Interviewer: The site on this VOC family protein from Actinomycetota mixes charged side chains, nonpolar ones and loop backbone. How does a small binder cover the greasy parts while satisfying the polar groups beside them? Here are the sequences.

Target: MGFVLNHVSIVAHDLETSLRFYVDELELERLPTPDFGYPVAWLQAGSCQVHLFERPGEPPSHAHFALEITEFMPVYRRMKELGVLDHTTFGNAMFELPDGGIQMYVRDPAGNLVELDHPDASTIPRDEVPEYMRLADLRPQEGEAAQATLWHGR

Starting 66-residue minibinder: MKMTKSELKSIARVIKYNAKVLKAKGKLSESEAKFVLDAVENYKETGKLSEEMEEAIELVKKVLKQ

Folding the sequences together gives this model.
Amino acid sequence: MGFVLNHVSIVAHDLETSLRFYVDELELERLPTPDFGYPVAWLQAGSCQVHLFERPGEPPSHAHFALEITEFMPVYRRMKELGVLDHTTFGNAMFELPDGGIQMYVRDPAGNLVELDHPDASTIPRDEVPEYMRLADLRPQEGEAAQATLWHGR
Amino acid sequence: MKMTKSELKSIARVIKYNAKVLKAKGKLSESEAKFVLDAVENYKETGKLSEEMEEAIELVKKVLKQ
Repeated sequence: MGFVLNHVSIVAHDLETSLRFYVDELELERLPTPDFGYPVAWLQAGSCQVHLFERPGEPPSHAHFALEITEFMPVYRRMKELGVLDHTTFGNAMFELPDGGIQMYVRDPAGNLVELDHPDASTIPRDEVPEYMRLADLRPQEGEAAQATLWHGR
Repeated sequence: MKMTKSELKSIARVIKYNAKVLKAKGKLSESEAKFVLDAVENYKETGKLSEEMEEAIELVKKVLKQ
């Protein structure tokens, strides 16, 4: 018997602003959304959904979800232009992982932490990415840790 | 304008984000975006809703409706 991740639900402080981030910047698809009596939007992200619901308040500081991105540099440049890179929660805005991919942390318009992942860090022009960091340079990756991957079954 | 502390913190985050987007799209001038960002920074430092913050909120709302 298996469970499959169906969706995540996160706060929006202003639904239209959050929609511009997820739909216009990150190209998620809007879905039909039930009428809950207050602003809500359901978005498709591959096989899962992201649900935005409008309310004030501080989102969790560390809880996050991840989106896979096809091209690192265009997204990086846009996130940097918007000033949304999170340099502090995990100590740096991005990390190359032992599997050769890279994760980049951003805060959406409501302050939700979002991770943006690309499978091939070798494509990144490092002289254009001062934030670039390898996890292995901070902490040696040995044994099972060196074999960890975000791309299981791919 | 009457807002809870939580509501004001939320809208400060929203207008900061929108000012950057609108500047990048050429819908806010550099000086208009600086005005909004400075007002938000003053709010973050003082915890108080200034006249500049109220004006920043209205400016961002106005431009977003265009």

Designer: It starts with its first helix across the site. Binder S10 and R13 make polar contacts with the target's H13, E58 and loop backbone, while binder V14, Y17 and K20 lie against a stretch running from target H13 to L82. All structures and binding effects here are model predictions, and experiments might show something different.

Interviewer: What does the binder swap A24L do?

Designer: Predicted binding is improved. The alanine, in the first helix, only grazes target R78 and E81, whereas leucine rests against E81. The longer side chain probably fills spare room, though binder R13 loses a backbone hydrogen bond to target A110. This becomes the best design so far.

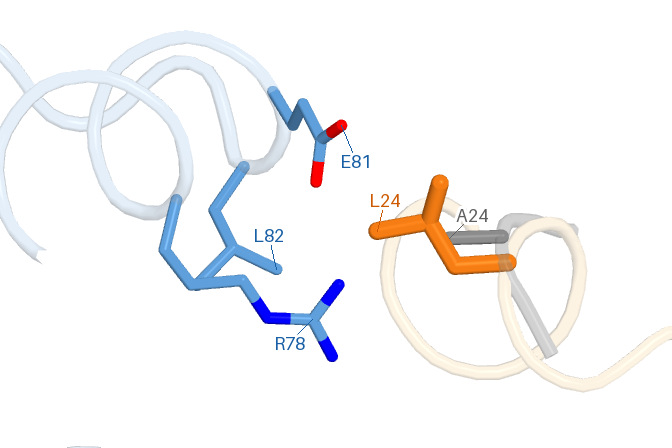
A24L is shown near target R78, E81 and L82, with the old side chain gray, the new one orange and target residues blue. Only one of the repeated predictions is pictured each time, with dashes for its possible hydrogen bonds; some don't hold up in repeat predictions, and the text doesn't count them.

Interviewer: Building on that, what about N18M+K20R?

Designer: Predicted binding is reduced, so both are dropped. Binder N18 hydrogen-bonds to target T17 and R20, and methionine merely touches them. The new arginine adds hydrogen bonds to the backbone of target L82 and G83, and binder R13 regains its bond to target A110. Losing the polar contacts at 18 may outweigh these gains, but neither swap is tested alone.

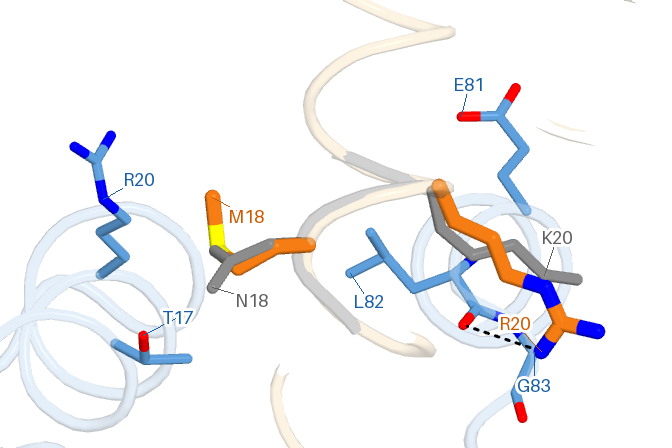
N18M+K20R is shown with target T17, R20, E81, L82 and G83.

Interviewer: And S6K+N18D?

Designer: This mutant improves predicted binding, and both swaps stay. Aspartate keeps the hydrogen bond to target T17 and forms a salt bridge with target R20, a natural partner for an acid. Lysine lies along target P56 and G57, which serine hardly reaches. Binder L24 also gains contact with target L82, and binder L64 with target R20. The credit belongs to the pair.

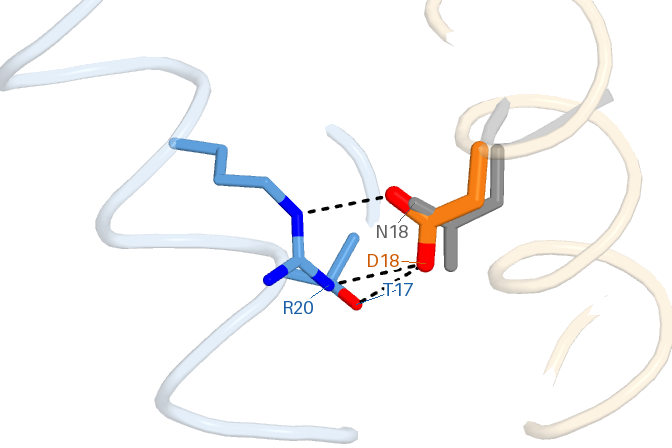
N18D is shown beside target T17 and R20.

Interviewer: How does R13L+D18R+K20I fare?

Designer: Predicted binding is sharply reduced, with no reliable placement for the binder. Leucine cannot reproduce binder R13's salt bridge to target E58 or its hydrogen bond to target A110. Arginine at 18 would face target R20, turning attraction into repulsion, and isoleucine alters the contact with target L82. Any of these could contribute.

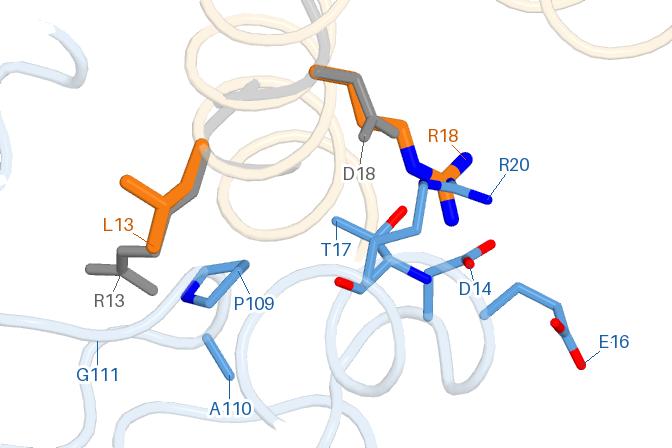
R13L+D18R is laid onto the earlier design's pose, near target T17, R20, P109, A110 and G111.

Interviewer: What happens with D18S+L64A?

Designer: Predicted binding is greatly reduced, and the docking becomes uncertain. Both original residues touch target R20: D18 through its salt bridge, L64 from the binder's third helix. Removing the charge and shortening the leucine plausibly leaves that arginine poorly supported.

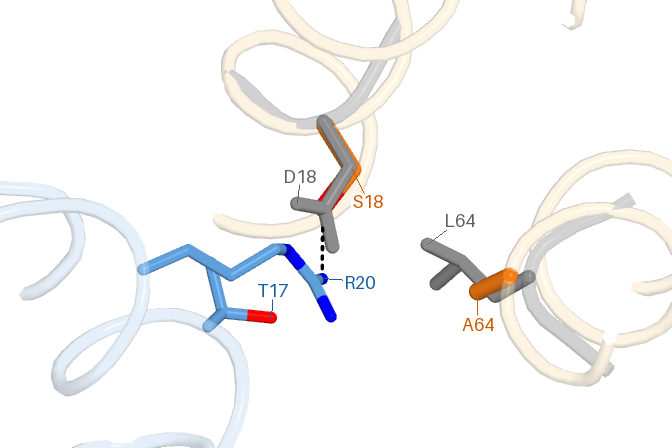
D18S+L64A is shown with target T17 and R20.

Interviewer: Next is I11L+E58S, both on the binder.

Designer: Here predicted binding is improved, giving a new best design so far. Position 11 is in the first helix and 58 in the third, and neither has a lasting target contact before or after. The contacts don't explain the gain.

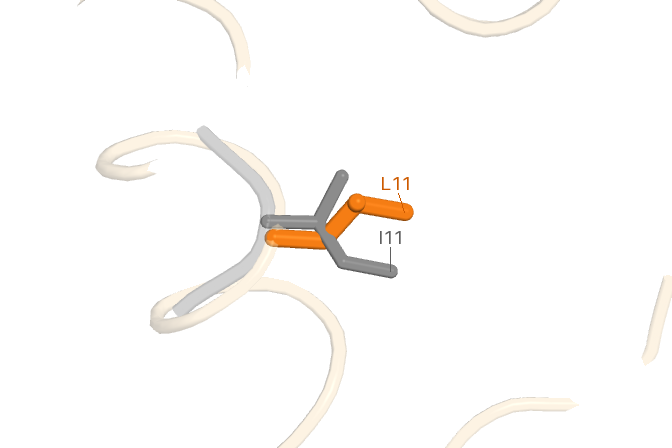
I11L is shown, with no target residue close enough to draw.

Interviewer: What about K44R alone?

Designer: Predicted binding is essentially unchanged, so the lysine stays. This swap keeps a positive charge in the second helix, where neither side chain engages the target.

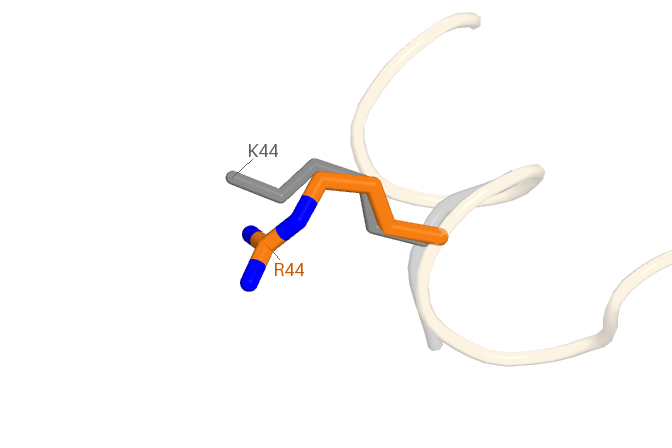
K44R is shown with no target residue in drawing range.

Interviewer: And its neighbor, E45K?

Designer: It too leaves predicted binding about the same and is set aside. The charge reverses, but neither residue has a steady partner on the target.

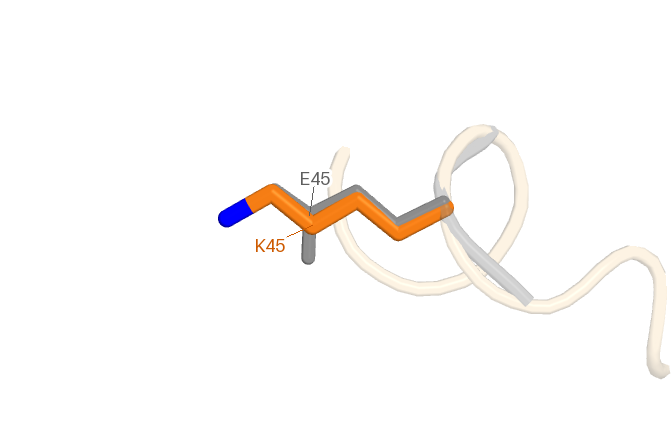
E45K is shown without any nearby target residue.

Interviewer: What comes of E7Q+V14N+Y17W?

Designer: A large reduction in predicted binding, and no dependable pose. In the best design so far, binder E7 touches target P56, V14 sits against target H13, D14 and T17, and Y17 covers target T17, F21, L82, V84 and P109. Asparagine makes a nonpolar contact polar, and tryptophan may be too bulky for that patch, but their effects can't be separated from each other or from E7Q.

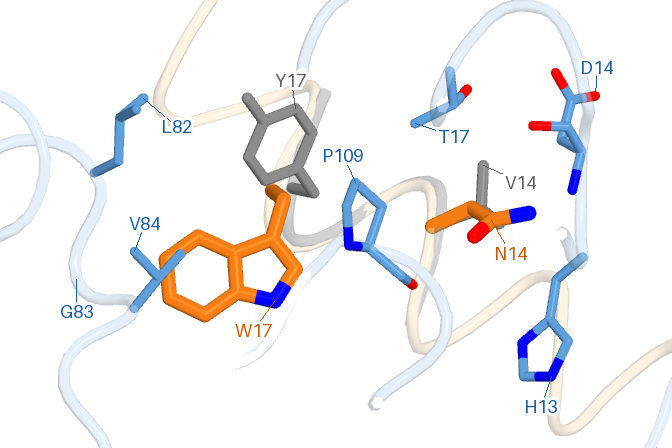
V14N+Y17W is laid onto the earlier design's pose, near target H13, D14, T17, V84 and P109.

Interviewer: Suppose E45K is combined with another swap, as E45K+L49N?

Designer: Predicted binding is heavily reduced, and the binder has no clear position. Neither original residue holds the target. Since E45K alone makes little difference, suspicion falls on L49N or the combination. Binder L49 lies in a loop and might anchor the fold with its nonpolar side chain, though the target contacts can't establish that.

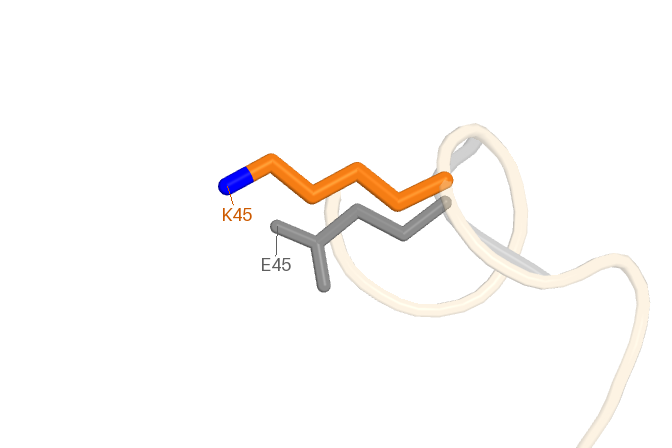
E45K is laid onto the earlier design's pose, with no target residue close enough to draw.

Interviewer: Back in the first helix, what does L24F do?

Designer: It reduces predicted binding by a wide margin. Leucine touches target E81 and L82, and phenylalanine keeps both and adds target R78, so the contacts alone don't account for the loss. With leucine also beating alanine, I infer that this spot suits a medium aliphatic side chain better than a rigid ring.

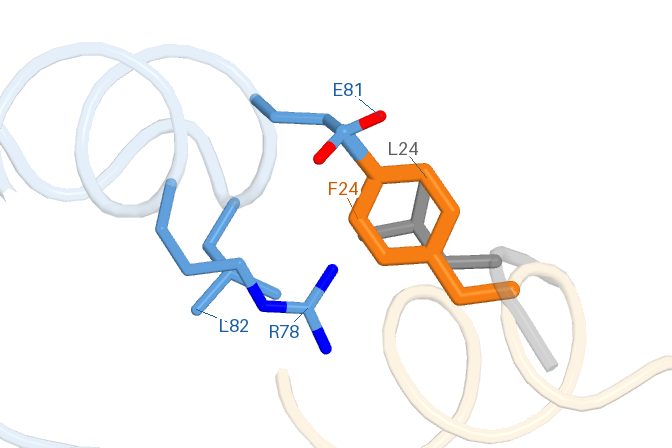
L24F is shown against target R78, E81 and L82.

Interviewer: And Y17N+L24A?

Designer: Predicted binding is strongly reduced, leaving no trustworthy arrangement of the complex. Asparagine is small and polar, a poor substitute for a ring covering target F21, V84 and P109. Alanine gives back the leucine's reach toward target E81 and L82. The starting design docks with alanine there, which points toward Y17N without isolating it.

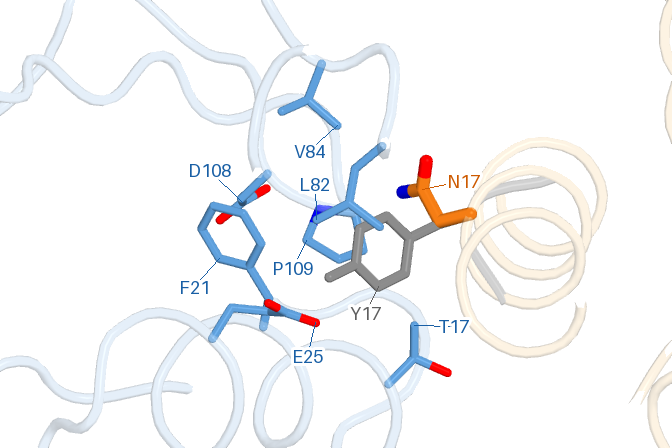
Y17N is laid onto the earlier design's pose, among target T17, F21, L82, V84 and P109.

Interviewer: How about K6N+E7A+Y17F?

Designer: Predicted binding is roughly unchanged, and the mutant isn't adopted. Phenylalanine covers the same target residues as tyrosine, suggesting the hydroxyl is dispensable. Binder positions 6 and 7 let go of the target's P56 loop, and binder S10 loses its hydrogen bond to target G57. Possibly offsetting this, the lysine's charge no longer sits near target R55, and binder L24 reaches target R78.

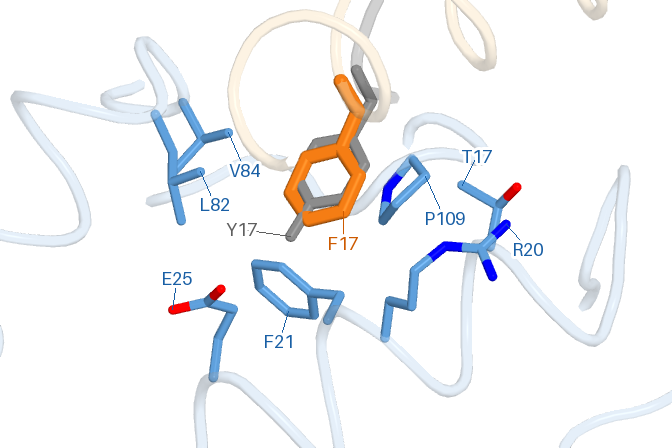
Y17F is shown with target T17, F21, L82, V84 and P109.

Interviewer: What is the result of R13L+D18T+K20Y?

Designer: Predicted binding is much reduced, and the model cannot settle on a pose. The swaps remove the charges that pair binder R13 with target E58 and binder D18 with target R20. They also replace binder K20, which lies against target L82 and hydrogen-bonds to its backbone. Lost charge pairing is a reasonable, unproven explanation.

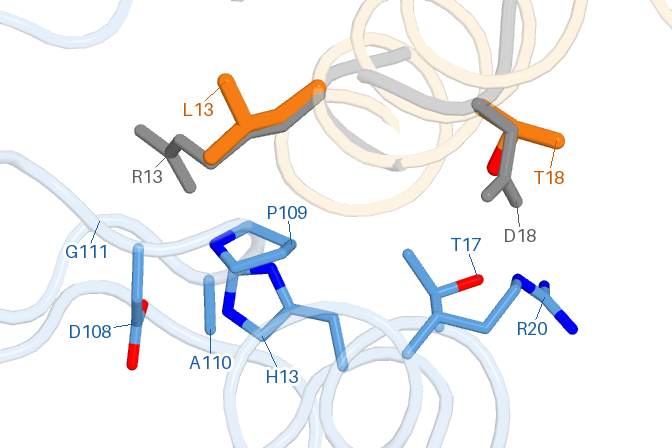
R13L+D18T is laid onto the earlier design's pose, near target H13, T17, R20, P109 and A110.

Interviewer: And K23E+N42D+K44R?

Designer: Predicted binding is improved, and all three are carried forward. Position 23 in the first helix and 42 and 44 in the second have no stable target contact either way. Binder Y17 and L24 actually lose touch with target L82, so the contacts offer no explanation. K44R alone is neutral, hinting that the added negative charge may matter.

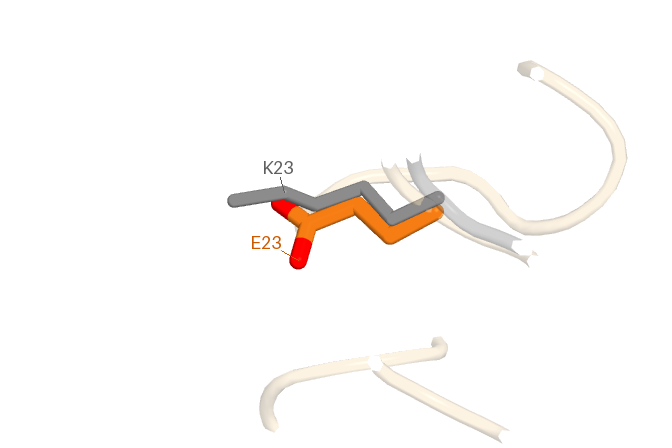
K23E is shown, with no target residue near enough to include.

Interviewer: From there, what does R13F+K20N give?

Designer: Substantially reduced predicted binding, with no convincing placement. Binder R13 lies along target P109, A110 and G111 while its tip pairs with target E58. Phenylalanine offers surface but no charge, and asparagine may be too short to match lysine's contact with target L82. Every mutant replacing R13 also replaces K20, so their contributions remain entangled.

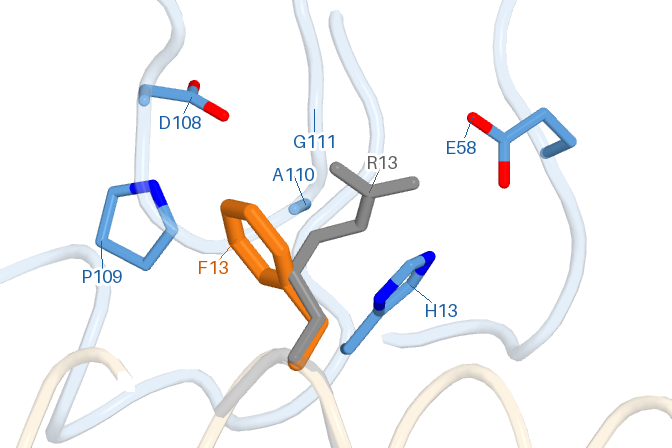
R13F is laid onto the earlier design's pose, near target H13, E58, P109, A110 and G111.

Interviewer: What about K6Q+L64I?

Designer: Predicted binding is effectively unchanged, so neither is kept. Glutamine preserves the contact with target P56 and G57 without putting a positive charge near target R55. Isoleucine rests against target R20, which leucine now only brushes, and binder R13 trades contact with target G111 for target H13. Both positions seem to allow some variation.

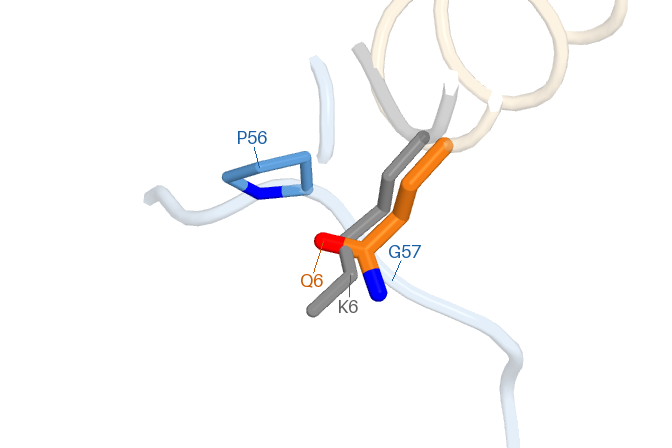
K6Q is shown beside target P56 and G57.

Interviewer: Which design comes out best overall?

Designer: The one carrying S6K+I11L+N18D+K23E+A24L+N42D+K44R+E58S. Its predicted binding is greatly improved over the start, and its interface is modelled with confidence.

Its sequence is: MKMTKKELKSLARVIKYDAKVLELKGKLSESEAKFVLDAVEDYRETGKLSEEMEEAISLVKKVLKQ

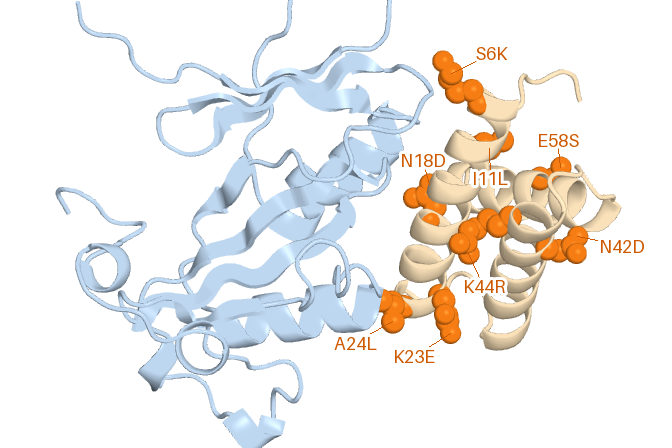
The whole final complex is shown with the target pale blue, the binder pale orange and side chains that differ from the start as orange spheres.

Interviewer: So what does this target want from a binder?

Designer: The predictions favor a helix that places nonpolar side chains among matched charges. At binder position 17 they favor tyrosine or phenylalanine over target F21, V84 and P109, with valine at 14 against target H13, D14 and T17. Leucine at 24, beside target E81, does better than alanine or phenylalanine.

Around these, they favor arginine at 13 for target E58, aspartate at 18 for target T17 and R20, serine at 10 to hydrogen-bond with target H13 and G57, and lysine at 20 along target L82. Support for these, and for position 14, comes from contacts or combined swaps rather than single changes. Positions 6 and 7 look more forgiving.

The predictions argue against removing the paired charges, putting asparagine or tryptophan at 17, or placing a ring at 24. They also caution against making binder L49 polar, even though it has no steady contact with the target.